Client: My target is the small ribosomal subunit protein uS9: MIAVKKDKINGDALGTGRRKSSVARVRVRPGSGKITINGKSIEEYFVNDQHRYAITETLEAAGLTESVDLLIRVSGGGMTGQAGAVRMGLARALCSHDEALHDPMREGSFLTRDSRMKERKKPGLRGARRGVQFSKR

My starting nanobody is: QVKLQESGGGLVQPGGSLRLSCASSVPVRRLFLMGWYRQAPGKQRELVAGIFGGGKTYYADSVKGRFTISRDDAKNTVFLQMNSLTTEDTAVYYCNAFIFDPYGYSQYWGQGTQVTVSS

Folding the sequences together gives this model.
């Protein structure tokens, strides 16, 4: 029997994820689909659509997009590492009741760092941009 | 609260089939993960099969190809079709569901139904 990790006050599911030097603490609670990251909306925090997709894909696959809210604290590393850390923290929060959920979450690709590249339909070219910035002003 | 009611267990000969049902008091498409655990005598409880709210399925390696999980959203029911049963499948089977309900992230269990595979 595995002890369940739960926020005693609110009954939230809690998970911590890491990717490179990034660390994310993810709190999942009953809600309506609101995602807050370091006090900002997901669109404000992650301007790159691939980073946002890493999080929303997990919610869609789990069937939770409209039934939970996410409260996320993330720090360290760059935005790609942070998005990966958040994805991992979310998956771990969803496993928090029972370690037996770990294999289903892995098989459903919730625990992989780069699970979407194999099945993307959209041209996924994310090549490095070398020093050109046009809209900084 | 979510209530889960299992049915369909019983005694069957090796090679036989059984179909387990689990009726839910809430719509099954709103559950995060609904499925089946089993516990054989002297063994730890193990997750056998599950279906996520988004439709993806999971099967333990020991049952892949023999068991099929499905759901009927109109009846709020999840089914486990168990084919090619062996004595190693003898266990109490528990319906189980995870949901984010007003009380938080919760796990619910059915009462258990005995499956016995014996000559």
């Amino acid at each position: 029997m595995i002890a369940v990790k739960k926020d005693k006050i609110n009954g939230d599911a809690l998970g911590t994820g890491r990717r490179k030097s990034s660390v994310a603490r993810v709190r999942v609670r009953p809600g309506s689909g609101k995602i807050t990251i370091n006090g900002k909306s997901i669109e404000e925090y992650f301007v790159n659509d691939q980073h946002r997709y890493a999080i929303t894909e997990t919610l869609e696959a789990a069937g939770l997009t409209e039934s939970v809210d996410l409260l996320i604290r993330v720090s360290g590393g760059g935005m790609t590492g942070q998005a990966g850390a958040v994805r991992m923290g979310l998956a771990r929060a969803l496993c928090s009741h029972d370690e037996a959920l770990h294999d289903p979450m892995r098989e459903g690709s919730f625990l992989t760092r780069d699970s979407r590249m194999k099945e993307r339909k959209k041209p996924g070219l994310r090549g490095a941009r070398r020093g050109v910035q046009f809209s900084k002003r | 609260q979510v209530k889960l009611q299992e049915s369909g267990g019983g005694l069957v000969q090796p090679g036989g089939s059984l179909r387990l049902s689990c009726a839910s008091s809430v719509p099954v498409r709103r559950l995060f993960l609904m499925g089946w655990y089993r516990q054989a005598p002297g063994k730890q409880r193990e997750l056998v099969a599950g279906i996520f709210g988004g439709g993806k399925t999971y099967y333990a390696d020991s049952v892949k190809g023999r068991f099929t999980i499905s759901r009927d959203d109109a009846k709020n029911t999840v089914f486990l079709q168990m084919n090619s049963l062996t004595t190693e499948d003898t266990a109490v089977y528990y319906c189980n569901a995870f949901i984010f309900d007003p009380y938080g992230y919760s796990q619910y269990w059915g009462q258990g139904t005995q499956v016995t595979v014996s000559s």

Numbering each chain sequentially, how does it sit?

Consultant: All structures and binding effects here are computed, not measured. The binder's Phe32, Phe52 and Phe100 cover a hydrophobic surface that includes the target's Val28, Leu64, Leu94, Pro104 and Met105. At the edge, the binder's Lys64 forms a salt bridge with the target's Glu107. This design is our initial baseline.

Client: Up, down or flat: binding after Tyr105→Leu/Ser106→Asn in CDR3?

Consultant: Tyr105 lies against the target's Ala13, Leu94 and His97, with backbone-mediated hydrogen bonds to Gly11, Leu94 and His97. Ser106 grazes His97. The prediction is sharply down, with no reliable pose. Losing the ring may matter, but the two replacements cannot be separated.

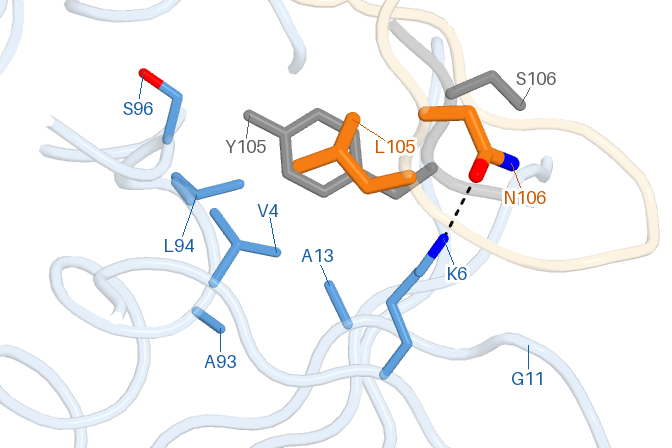
Tyr105→Leu/Ser106→Asn near the target's Ala13 and Leu94, with old side chains gray, new ones orange and target residues blue. Only one of the repeated predictions is pictured each time, with dashes for its possible hydrogen bonds; the description keeps to bonds found in a majority of the models.

Client: Does Tyr105→Thr, at that same site, lose or gain affinity?

Consultant: It is predicted to lose affinity, and its placement is uncertain. Threonine is probably too short and polar to cover that patch.

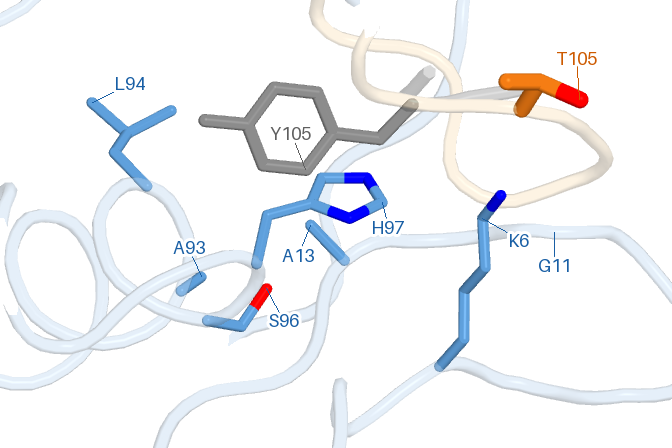
Tyr105→Thr laid onto the earlier pose, near the target's Leu94 and His97.

Client: How does Gly104→Met change affinity?

Consultant: This CDR3 glycine skims the target's Asn10, Gly11 and Pro30. Methionine is expected to lower affinity greatly, and no clear pose emerges. The loop may need glycine's flexibility or small size.

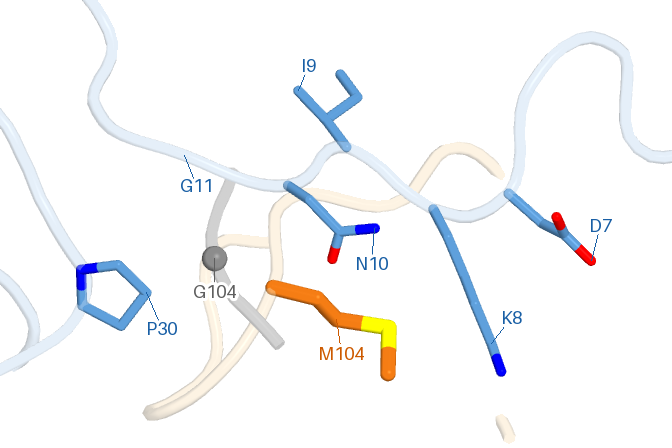
Gly104→Met near the target's Asn10, Gly11 and Pro30.

Client: How would Gly53→Lys/Tyr58→His in CDR2 change the interaction?

Consultant: Gly53 brushes the target's Ala62 and Gly63, while Tyr58 rests on Asp103, Pro104 and Glu107. The pair is predicted to weaken it greatly, leaving the pose unresolved. Crowding by lysine or histidine's smaller ring could be responsible.

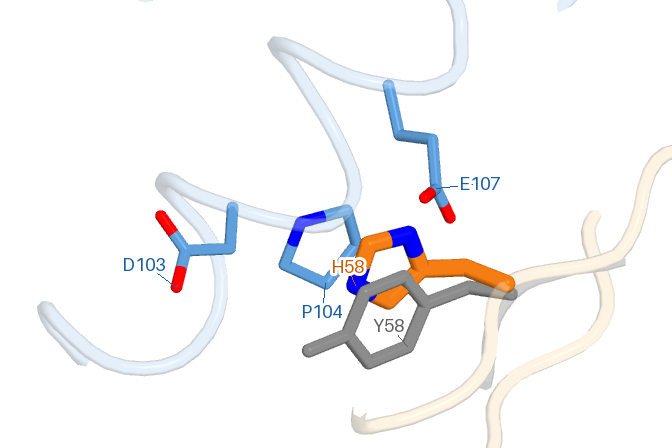
Tyr58→His laid onto the earlier pose, beside the target's Asp103, Pro104 and Glu107.

Client: Is Phe100→Tyr/Tyr103→Leu in CDR3 a gain of affinity?

Consultant: Phe100 nestles among the target's Ala13, Val28, Arg29, Pro30, Leu64, Val68 and Leu94; Tyr103 just reaches Gly11. No, predicted affinity falls, with no dependable pose. Burying a hydroxyl in that greasy pocket may be costly, though neither replacement is isolated.

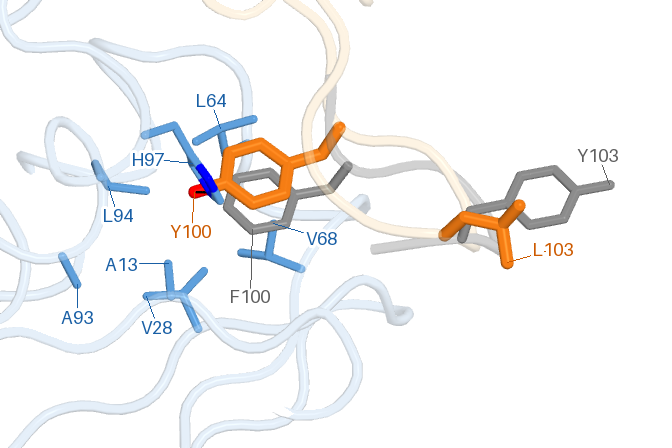
Phe100→Tyr/Tyr103→Leu, with the target's Val28, Leu64, Val68 and Leu94.

Client: Up, down or flat after Leu31→Val/Lys56→Arg?

Consultant: Leu31 in CDR1 has no lasting contact. Lys56 in CDR2 touches the target's Ala61 and hydrogen-bonds to the Gly108 backbone. Predicted binding is up, making this the baseline. Arg56 keeps both contacts, adds a salt bridge to Glu57 and lies against Gly108 and Phe110, while Val31 grazes Ala62. Elsewhere, the binder's Leu33 meets the target's Pro104, and its Tyr37 loses a hydrogen bond to the target's Asp98. Arginine's broad, charged tip plausibly helps, but valine may contribute.

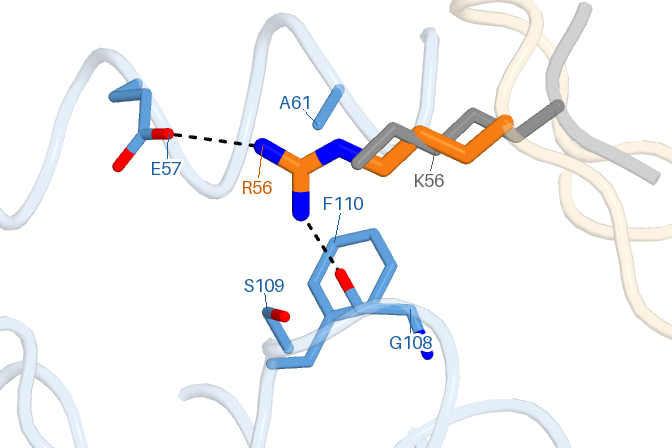
Lys56→Arg beside the target's Glu57, Ala61, Gly108 and Phe110.

Client: Does Phe32→Leu/Tyr105→Glu lose or gain against that baseline?

Consultant: Phe32 in CDR1 contacts the target's Ala62, Leu64, Leu94 and Met105. Tyr105 now lies against Ile9, His97 and Leu101, with a backbone bond to Ile9. The variant loses a great deal of predicted affinity. The pose shifts, Leu32 keeps only Ala62, and Glu105 holds nothing steadily. Lost hydrophobic coverage at either site is the likely cause.

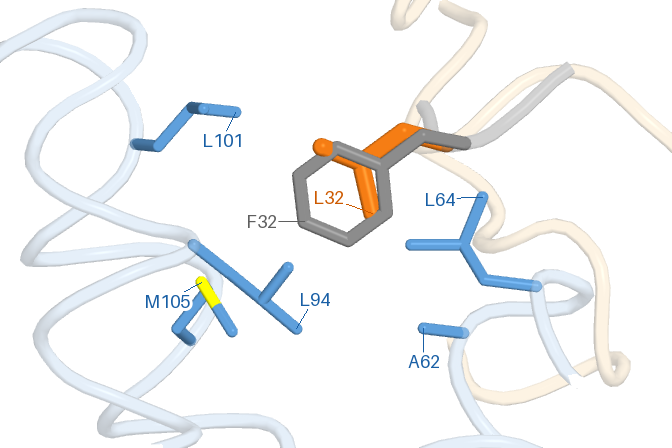
Phe32→Leu among the target's Ala62, Leu64, Leu94 and Met105.

Client: How does Arg56→Phe/Ser106→Asn change affinity?

Consultant: Arg56 holds the target's Glu57 and Gly108 through polar bonds, and Ser106 now touches Lys8. Expected affinity drops steeply, with no settled pose. Phenylalanine can make neither of arginine's bonds, a plausible but unisolated cause.

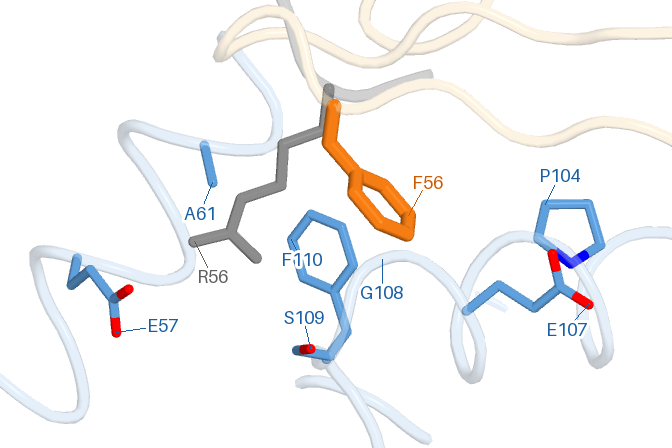
Arg56→Phe laid onto the earlier pose, near the target's Glu57 and Gly108.

Client: How would Arg29→Asn in CDR1 change the interaction?

Consultant: The binder's Arg29 only skims the target's Gly63. Predicted binding stays about the same, so the baseline stands. Asparagine skims it too, suggesting that this position contributes little.

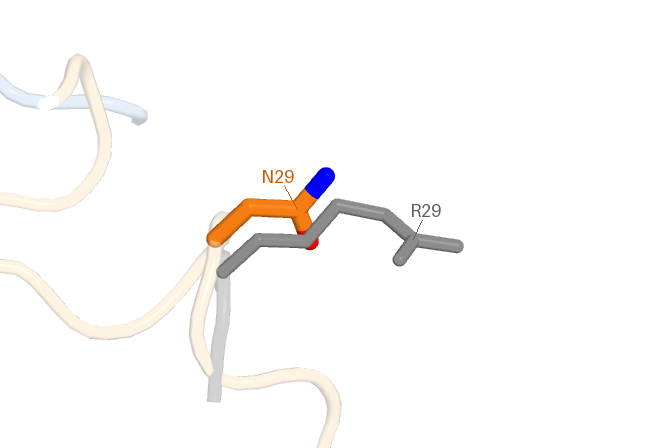
Arg29→Asn, with no target residue close enough to draw.

Client: Is Phe52→Leu/Tyr103→Phe a gain of affinity?

Consultant: Phe52 in CDR2 covers the target's Pro104, Met105 and Phe110; Tyr103 brushes the loop from Lys8 to Gly11. No, it reduces predicted affinity. The binder docks differently, with Leu52 against the target's Asp12, Arg29 and Pro30, and Phe103 grazing Arg116. Phe52 may anchor the original orientation, though both positions change.

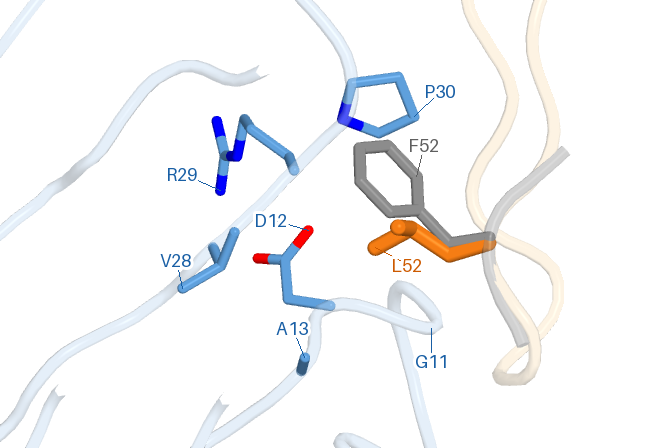
Phe52→Leu, with the old binder laid onto the new pose near the target's Asp12, Arg29 and Pro30.

Client: Up, down or flat if Phe52→Arg alone replaces that ring?

Consultant: Far down in the prediction, without a trustworthy pose. The hydrophobic patch probably accommodates a charge poorly.

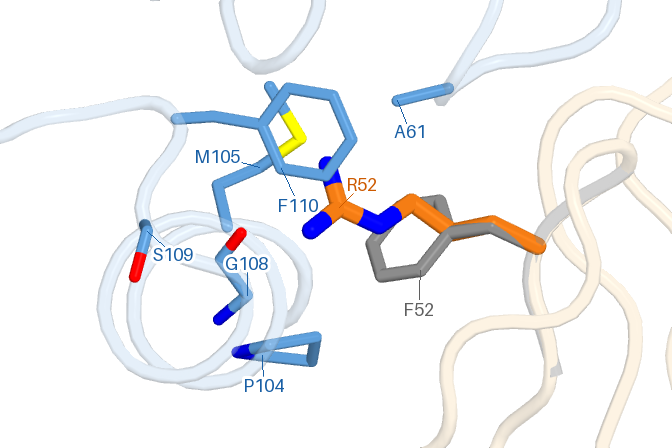
Phe52→Arg laid onto the earlier pose, near the target's Pro104, Met105 and Phe110.

Client: Does Tyr105→Leu by itself lose or gain affinity?

Consultant: Tyr105 still contacts the target's Ile9, His97 and Leu101. The variant gains predicted affinity and becomes the baseline. Leu105 keeps only His97, so contacts don't explain the gain. Its earlier failure came with Ser106→Asn and a baseline in which this loop sat differently.

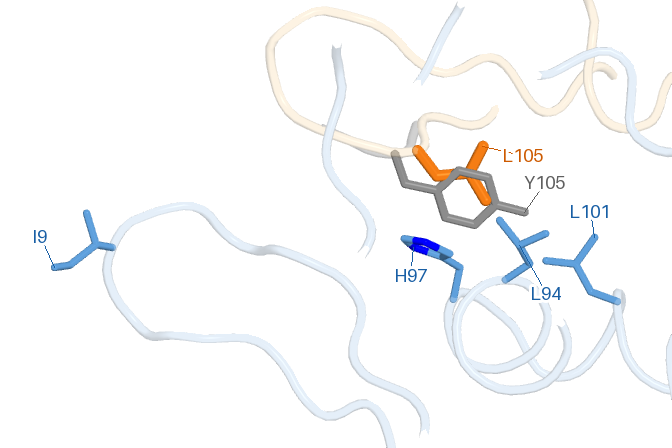
Tyr105→Leu near the target's Ile9, His97 and Leu101.

Client: How does Phe100→Trp/Ser106→Asn change affinity?

Consultant: Phe100 now touches the target's Val28, Pro30, Leu64, Val68, Leu94 and His97, while Ser106 has no stable partner. The pair raises predicted affinity and is carried forward. Trp100 trades Leu94 and His97 for Ala13 and Arg29. Asn106 meets Lys6 and Ile9, hydrogen-bonding to the Ile9 backbone. The binder's Gln107 also gains a backbone bond to the target's Asp7. A fuller pocket and a better-secured target N-terminus could both help.

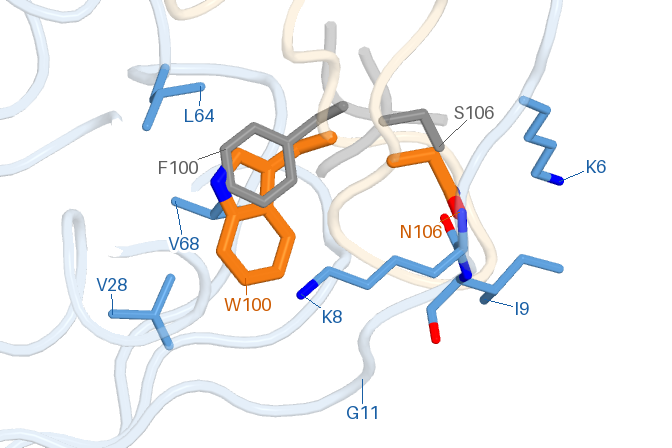
Phe100→Trp/Ser106→Asn with the target's Lys6, Ile9, Val28, Leu64 and Val68.

Client: How would Leu33→Arg/Gly54→Asp change the interaction?

Consultant: Leu33 in CDR1 rests on the target's Leu101 and Pro104, and Gly54 in CDR2 bonds backbone to backbone with Ala61. Modelled binding weakens greatly, with no credible pose. Arginine puts charge on a hydrophobic surface, and aspartate may strain the turn; either could suffice.

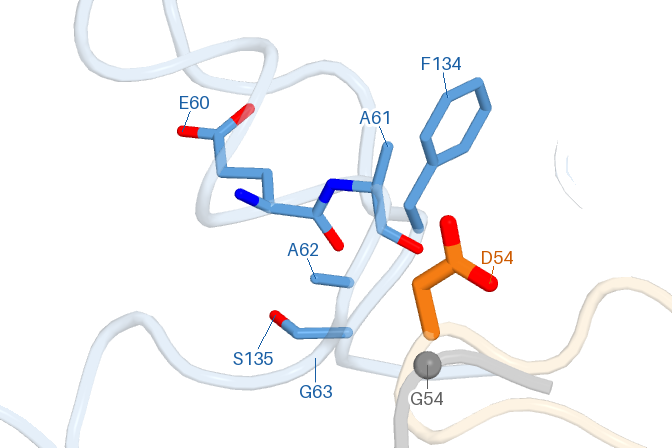
Gly54→Asp near the target's Glu60, Ala61 and Ala62.

Client: Is Gly54→Gln/Tyr103→Pro a gain of affinity?

Consultant: Gly54 makes that bond to the target's Ala61, and Tyr103 lightly touches Ile9, Asn10, Gly11 and Pro30. No, predicted affinity falls sharply and the placement is unclear. Position 54 may have no room for a side chain, though proline could also distort CDR3.

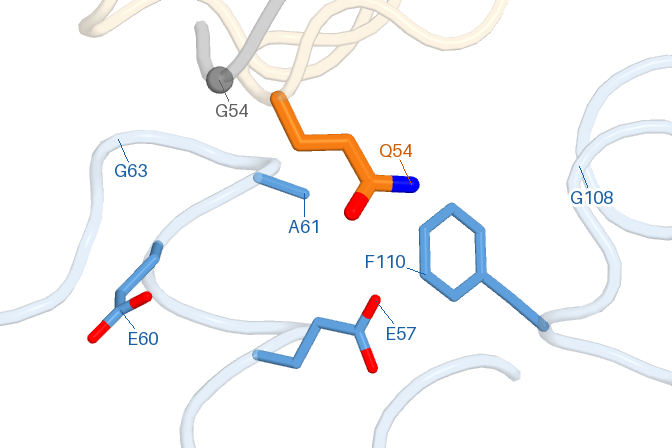
Gly54→Gln near the target's Glu57, Glu60 and Ala61.

Client: Up, down or flat after Arg30→Gln/Phe52→Tyr?

Consultant: Arg30 in CDR1 forms a salt bridge with the target's Glu66, and Phe52 still covers Pro104, Met105 and Phe110. Predicted binding is far down, with no firm pose. Losing the charge pair or burying a hydroxyl might explain it.

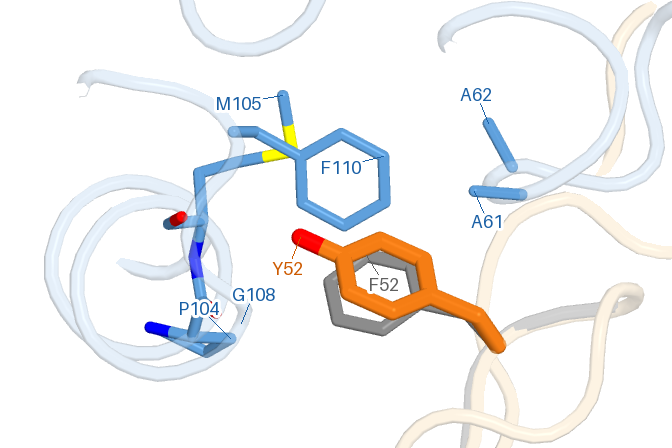
Phe52→Tyr laid onto the earlier pose, near the target's Pro104, Met105 and Phe110.

Client: Does Phe98→Asn/Tyr108→His in CDR3 lose or gain affinity?

Consultant: Phe98 lies against the target's Asp98 and Leu101, and Tyr108 against Val4 and Lys6. It loses heavily in predicted affinity. The pose shifts: Asn98 hydrogen-bonds to the target's His97, His108 has no steady partner, and framework contacts with the target's Ile2 and Val4 disappear. New polar bonds apparently cannot make up for the two large rings.

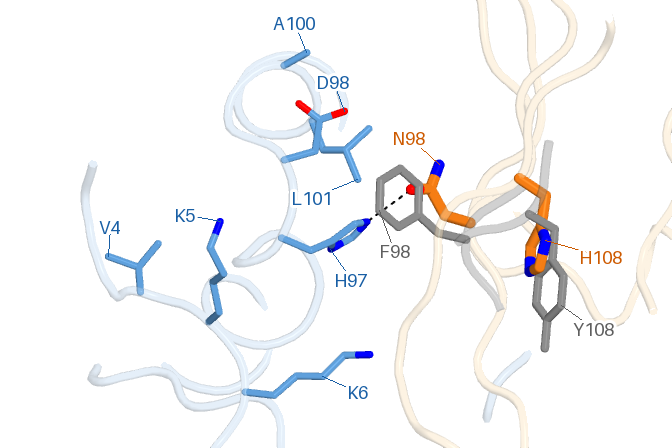
Phe98→Asn/Tyr108→His near the target's Val4, Lys6, His97 and Leu101.

Client: How does Leu33→Tyr/Asp101→Leu change affinity?

Consultant: Leu33 sits on the target's Leu101 and Pro104, while Asp101 in CDR3 grazes Lys6 and Pro30. Expected affinity is much lower, and no convincing pose appears. Tyrosine may be too bulky, or aspartate may support the loop.

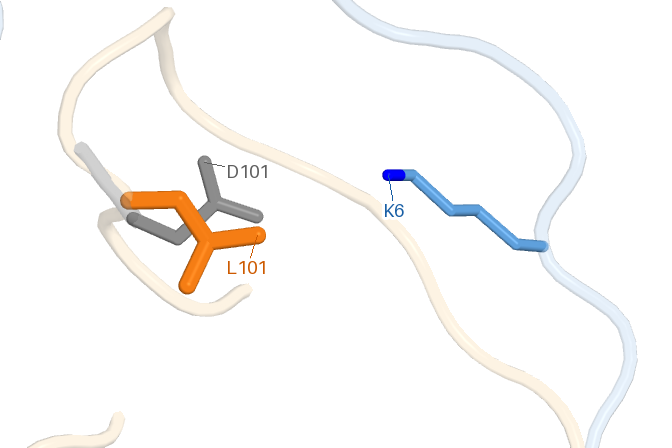
Asp101→Leu laid onto the earlier pose, near the target's Lys6.

Client: Which design is best overall?

Consultant: The one carrying Leu31→Val/Lys56→Arg/Phe100→Trp/Tyr105→Leu/Ser106→Asn. Its interface is confidently modelled, and it is predicted to bind far better than the start: QVKLQESGGGLVQPGGSLRLSCASSVPVRRVFLMGWYRQAPGKQRELVAGIFGGGRTYYADSVKGRFTISRDDAKNTVFLQMNSLTTEDTAVYYCNAFIWDPYGLNQYWGQGTQVTVSS

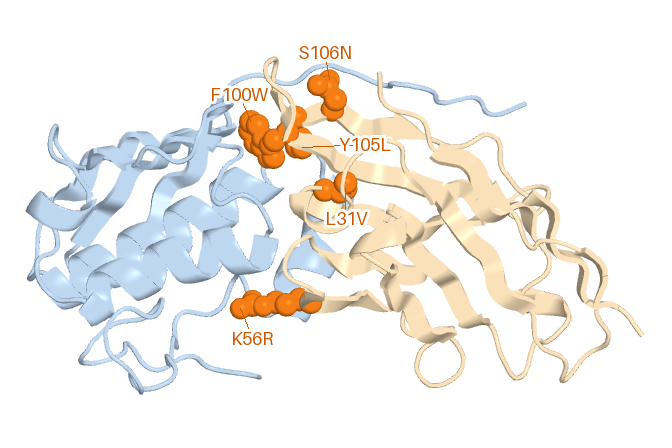
The final complex, with the target pale blue, the binder pale orange and side chains that differ from the start as orange spheres.

Client: What does this target want from a binder?

Consultant: The predictions favor a hydrophobic core: Phe32 over the target's Leu64 and Leu94, Phe52 over Pro104, Met105 and Phe110, Leu33 and Phe98 against Leu101, and Trp100 in the pocket by Val28 and Val68. Around it, they favor Arg30 and Arg56 facing the target's Glu66 and Glu57, and Tyr58 on Pro104. In this setting, Leu105 and Asn106 suit the stretch of CDR3 that hydrogen-bonds along the target's N-terminal backbone, with Tyr108 alongside.

They disfavor charges, added hydroxyls or smaller side chains in the core, a short polar or acidic residue at binder position 105, and side chains in place of the binder's Gly53, Gly54 and Gly104. Much of this rests on paired replacements, so the firmest single-position warnings are Phe52→Arg, Gly104→Met and Tyr105→Thr.